The target is NODE_43, from a Xanthomonadaceae whole genome shotgun sequence.

Target sequence, possibly a single domain: MSKHNEALDPEFIQKQKQRLEELQAELQSSLDFRLEDEMEMQDTRTNQSHTSGSDAQNSAQQDNNRAVRAHDRMRLQAVRRALEKIEEGTYGQSEQSGDPIPRARLEAAPSALYTVAEEEVREREQDV

Starting minibinder: MDKEKLLESFRRVKKVLKKYYKLYHKKVEEFEEKGKSDDPELQEEGAVALKYSLYDMKNNMALPGFDYDKELEIVIELERQS

All structures and binding effects here are model predictions, so experiments might show something different.

What does E44R do to binding? The binder's Glu44 sits in helix 3, and its contacts are unknown because the starting design cannot be placed reliably on the target.

Prediction: Enhanced binding. Arg44 makes no lasting contact with the target, so direct interactions don't explain the gain, though the reversed charge might act at a distance. E44R is carried forward.

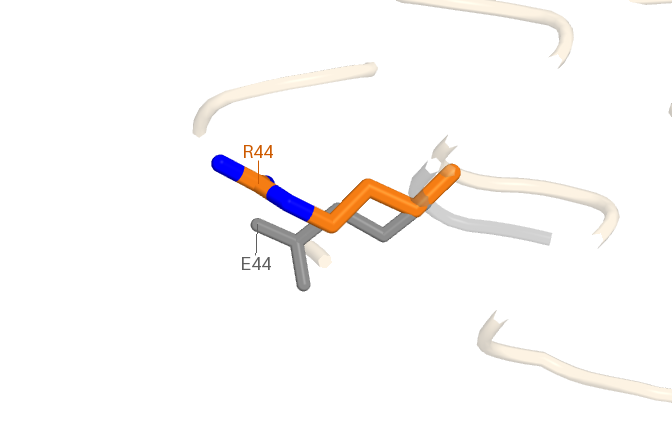
E44R, with the old side chain in gray and the new one in orange; target residues, blue in close-ups, are too distant to appear here. Dashes in these pictures mark polar contacts in a single prediction; the text goes by what most predictions agree on, which may be fewer bonds.

Does N60D hurt or help? In the best design so far, Asn60 in helix 3 makes a backbone hydrogen bond with the target's His71.

Prediction: It hurts badly. The mutant has no dependable binding pose. Aspartate is nearly the same shape as asparagine, so the likely problem is the added negative charge or the missing amide. Asn60 stays.

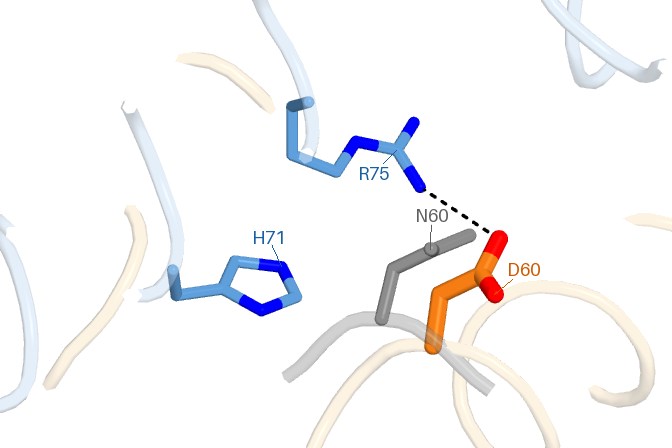
N60D beside the target's His71 and Arg75.

Is K19A+Y52E+N60D a stronger binder, a weaker one, or no different? The binder's Lys19, in a loop, has no steady partner. Tyr52 in helix 3 rests against the target's Ala104, Arg105 and Val116, and Asn60 bonds to its His71.

Prediction: A much weaker binder. No convincing complex emerges, and the mutant is dropped. N60D is damaging enough alone to account for this, so the roles of the other two substitutions are unclear.

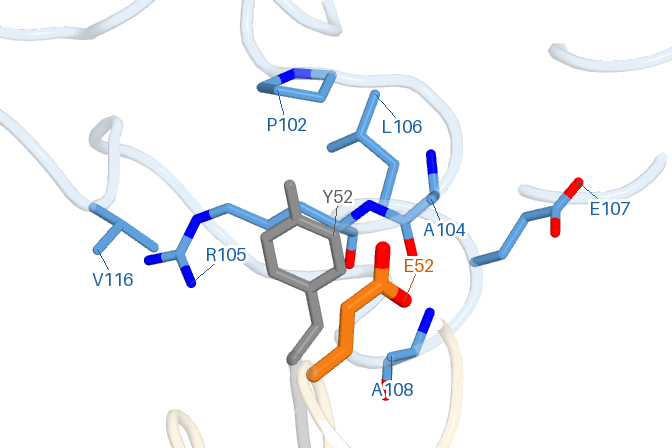
Y52E, overlaid on the earlier design's pose, near target residues including Ala104, Arg105 and Val116.

How does F31K+Y55S+N60Y affect binding? Phe31 in helix 2 lies against the target's Ala108, Tyr55 in helix 3 covers its Val116, and Asn60 bonds to its His71.

Prediction: Greatly reduced binding. The pose becomes uncertain, and none of the three is kept. Taking two aromatic rings away from nonpolar partners is a plausible cause, but the added bulk at position 60 could also contribute.

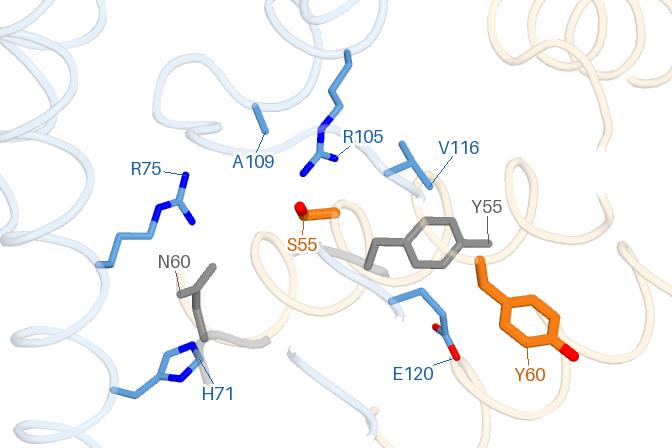
Y55S and N60Y, with target residues including His71, Arg75 and Val116.

Does Y52E hurt or help on its own? It replaces the binder ring that lies across the target's Ala104, Arg105 and Val116.

Prediction: It hurts severely. The binder no longer settles into a clear position. At this stage the interface seems to depend on packing that a charged glutamate cannot supply, and Tyr52 stays.

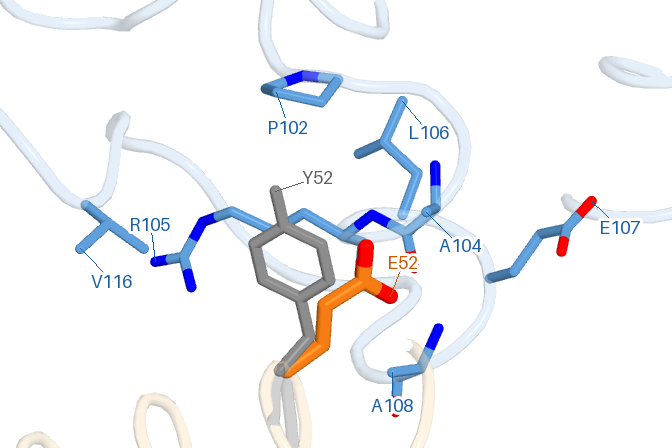
Y52E, superimposed on the earlier design's pose, with target residues including Ala104, Arg105, Glu107 and Val116.

Is L23V stronger, weaker or unchanged? The binder's Leu23, in helix 2, leans on the target's Glu26.

Prediction: No real change. Valine still reaches Glu26, while the binder's Tyr20 trades contact with the target's Asn64 for Arg34. A shorter hydrophobic side chain apparently does much the same job, and leucine is retained.

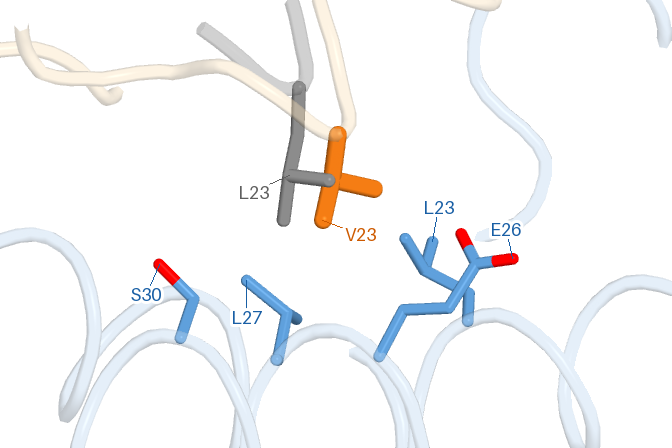
The binder's L23V among the target's Leu23, Glu26, Leu27 and Ser30.

What is the consequence of A49V? The binder's Ala49, in helix 3, only grazes the target's Ala108.

Prediction: Reduced binding. The mutant cannot be docked with confidence and is set aside. Valine branches right next to the backbone, which may be awkward in this spot and generally suits a helix less well than alanine does.

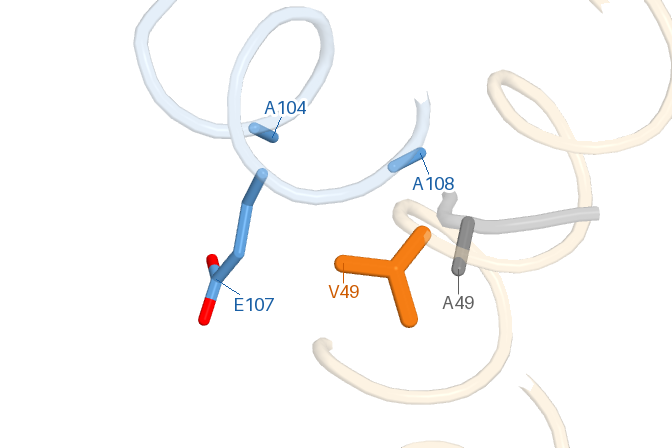
A49V next to the target's Ala104, Glu107 and Ala108.

Does Y52W help or hurt? It puts a larger aromatic group where Tyr52 meets the target's Ala104, Arg105 and Val116.

Prediction: It hurts a great deal. No reliable pose remains, so tyrosine is kept. Being aromatic is apparently not enough here, and tryptophan's double ring may fit the site poorly.

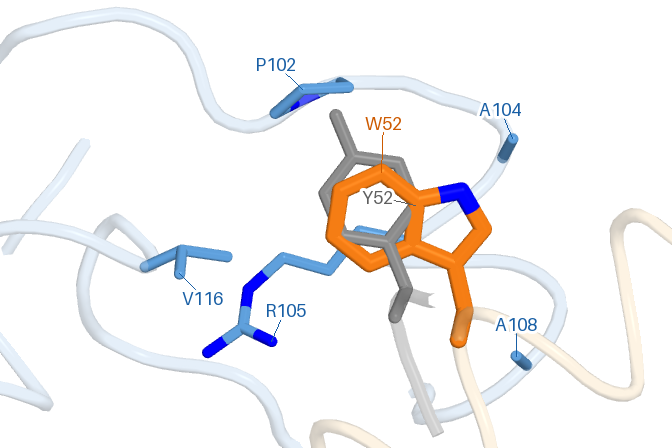
Y52W with the target's Pro102, Ala104, Arg105, Ala108 and Val116.

Where does L23M+Y52H+K58R fall: stronger, weaker or unchanged? The binder's Leu23 touches the target's Glu26, Tyr52 covers its Ala104, Arg105 and Val116, and Lys58 in helix 3 forms a salt bridge with its Glu123.

Prediction: A far weaker binder. Its placement is unresolved, and it is discarded. Y52H is a natural suspect, given the other results at that position so far, but its effect cannot be separated from those of its companions.

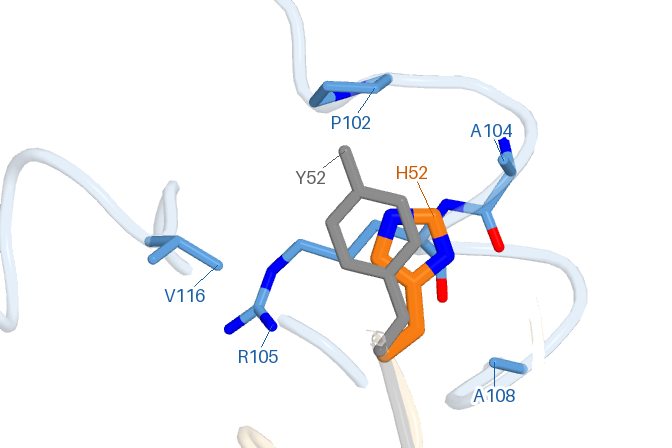
Y52H, laid onto the earlier design's pose, near target residues including Ala104, Arg105 and Val116.

What does N59F do to binding? The binder's Asn59, in helix 3, sits against the target's Glu119.

Prediction: Greatly enhanced binding. Phe59 spans the target's Val116, Glu119 and Glu120. Elsewhere, the binder's Tyr20 gains a backbone hydrogen bond with the target's Arg34, Tyr21 meets its Arg75, and the Leu23 residues of the two chains come together. Valine and the carbon stems of the glutamates probably suit a nonpolar partner better than a polar amide. N59F joins E44R in the best design so far.

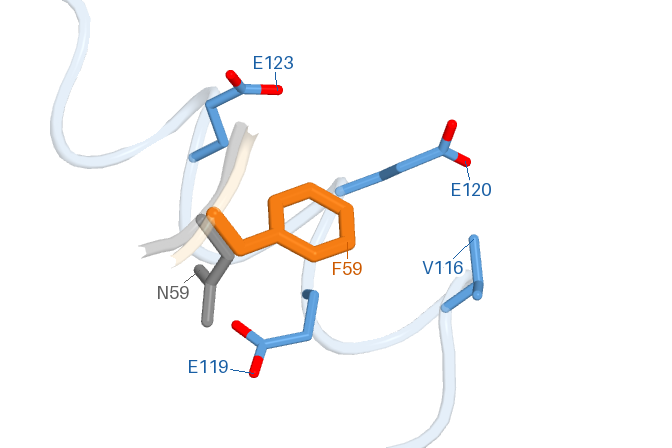
N59F facing the target's Val116, Glu119, Glu120 and Glu123.

Does K27W hurt or help? Lys27, in binder helix 2, holds its positive charge close to that of the target's Arg19.

Prediction: It helps. Trp27 nestles against the target's Arg19, Leu23 and Pro110. The binder's Leu23 adds a backbone hydrogen bond with the target's Glu26, and its Tyr24 and Met61 reach the target's Leu23 and Arg75 respectively, although Tyr20 loses its bond to Arg34. The substitution likely exchanges charge repulsion for broad packing, and it is carried forward.

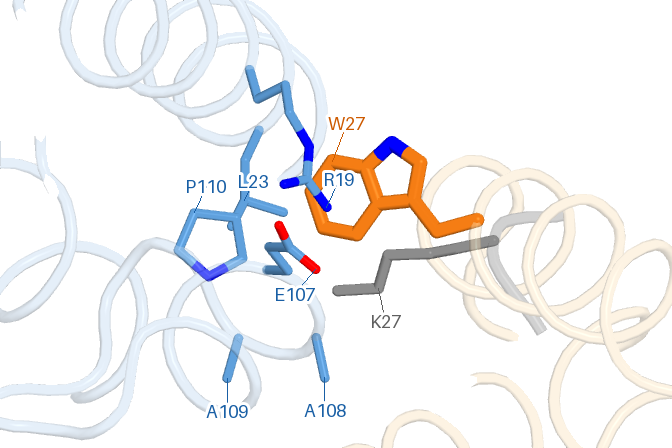
K27W with target residues including Arg19, Leu23 and Pro110.

Is N60Q stronger, weaker or the same? In the best design so far, Asn60 now rests against the target's Arg75.

Prediction: No appreciable change. Gln60 keeps that contact, and the binder's Met61 gains a backbone hydrogen bond with the target's His71. A neutral amide of either length seems acceptable, whereas aspartate is costly in the earlier design. Asn60 remains.

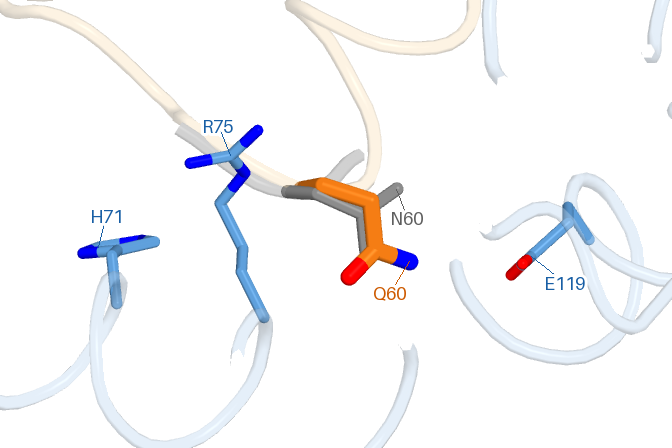
N60Q near the target's His71, Arg75 and Glu119.

How does W27V affect binding? It shrinks the binder side chain that bridges the target's Arg19, Leu23 and Pro110.

Prediction: Sharply reduced binding. Val27 just brushes Arg19, and the binder's Leu23 loses contact with the target's Glu22. Valine is uncharged too, so tryptophan's advantage probably owes much to its size and reach, beyond relief from repulsion. Trp27 stays.

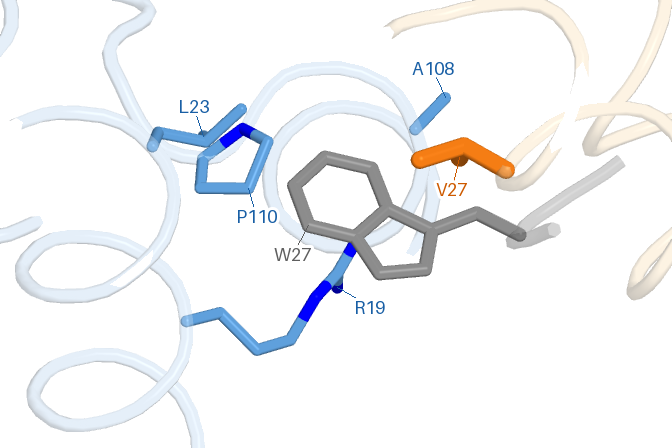
W27V beside the target's Arg19, Leu23, Ala108 and Pro110.

Does Y52E hurt or help in the best design so far, which now carries Trp27 and Phe59? Tyr52 still lies on the target's Ala104, Arg105 and Val116.

Prediction: Neither. Glu52 keeps contact with Ala104 and Arg105 but lets go of Val116. The binder's Tyr21 and Asn60 gain hydrogen bonds with the target's Arg75, the latter involving the backbone. The same substitution is very costly in the earlier design, so the added packing elsewhere may have made the interface less dependent on this ring. Tyr52 is retained.

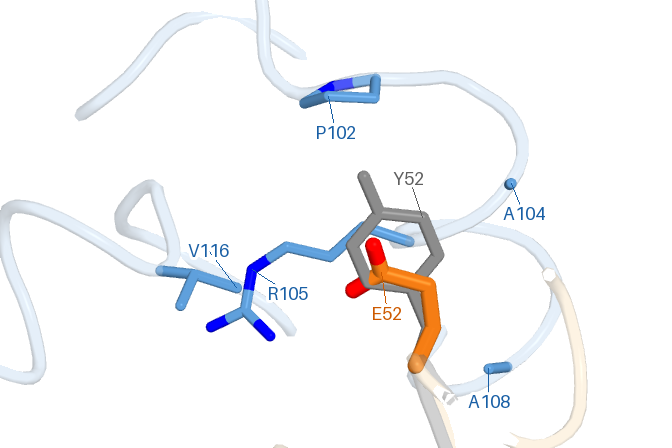
Y52E among the target's Pro102, Ala104, Arg105, Ala108 and Val116.

Is F59P a stronger binder, a weaker one, or no different? Phe59 currently stretches over the target's Val116, Glu119, Glu120 and Glu123.

Prediction: Essentially no change. Pro59 touches only Glu119, the binder's Lys58 loses its salt bridge to Glu123, and Met61 parts from the target's Arg75. The contacts don't explain this tolerance, especially as proline tends to disrupt helices. Perhaps replacing asparagine with something nonpolar matters more than the aromatic ring itself. Phe59 is kept.

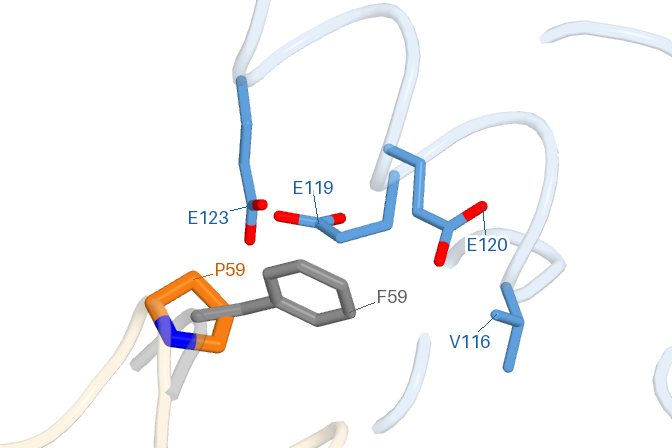
F59P opposite the target's Val116, Glu119, Glu120 and Glu123.

What is the consequence of Y21F+Y24E+A49L? Tyr21, in a binder loop, touches and hydrogen bonds to the target's Asp72. Tyr24 in helix 2 lies against the target's Leu23, and Ala49 skims its Ala108.

Prediction: Enhanced binding. Phe21 settles against the target's Val68 and Arg75. Glu24 forms a salt bridge with that arginine, despite lying near the target's like-charged Glu26, and Leu49 reaches its Ala104 and Glu107. The binder's Phe31 also meets Glu107, while Glu45 brings a like charge near it. In exchange, the binder's Leu23 loses its backbone bond with Glu26, and Asn60 and Met61 no longer rest on Arg75.

The new packing and salt bridge plausibly outweigh the losses, though no single substitution can take the credit. Leucine branches farther from the backbone than valine, which may make it easier to accommodate at position 49. All three are kept.

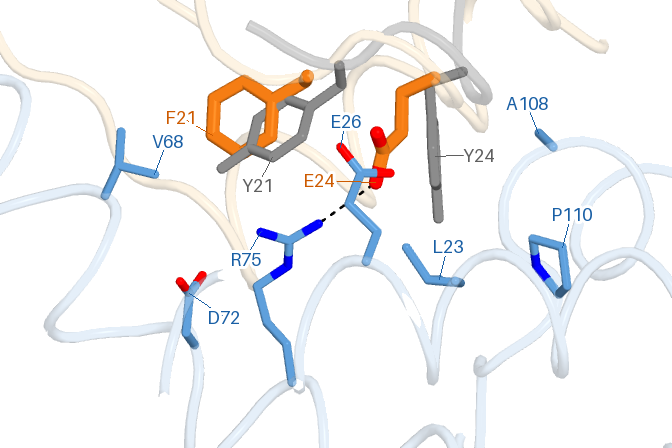
Y24E and Y21F, with target residues including Leu23, Glu26, Val68, Asp72 and Arg75.

The best design overall is Y21F+Y24E+K27W+E44R+A49L+N59F. It has a confidently modelled interface and is predicted to bind far better than the starting design.

Final sequence: MDKEKLLESFRRVKKVLKKYFKLEHKWVEEFEEKGKSDDPELQREGAVLLKYSLYDMKFNMALPGFDYDKELEIVIELERQS

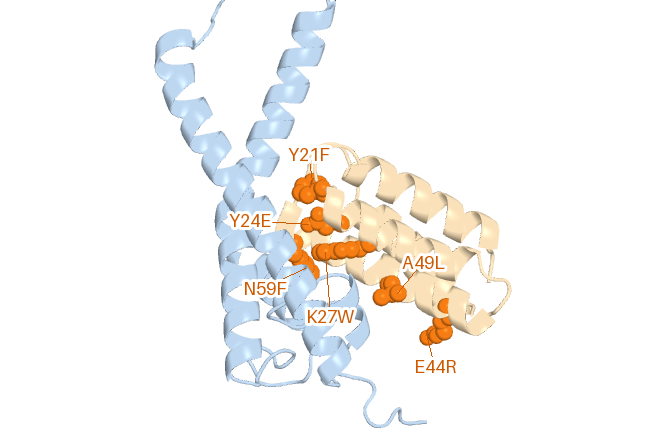
The final complex, with the target in pale blue, the binder in pale orange and side chains that differ from the start as orange spheres.

The predictions favor a binder that lays nonpolar surface against this target from two helices. On helix 2, the clearest preference is for a large ring at position 27, covering the target's Arg19 and Pro110. Phe31 adds packing on the target's Glu107 and Ala108, and binder position 23 accepts leucine or valine. On helix 3, Tyr52, Tyr55 and Phe59 gather around the target's Val116. Position 59 strongly favors phenylalanine over asparagine, although proline does about as well as phenylalanine.

Around this core, the binder's Lys19 and Tyr20 hydrogen bond to the target's Gln61 and Asn65. Phe21, Glu24 and Leu49 are favored as a set, with the first two engaging the target's Arg75. A neutral amide suits binder position 60, and arginine beats glutamate at 44 without any lasting contact.

The predictions argue against lysine or valine at binder position 27, valine at 49 and aspartate at 60. They also favor leaving Tyr52 alone while the rest of the interface is fragile, since glutamate is tolerated there only in the design with Trp27 and Phe59.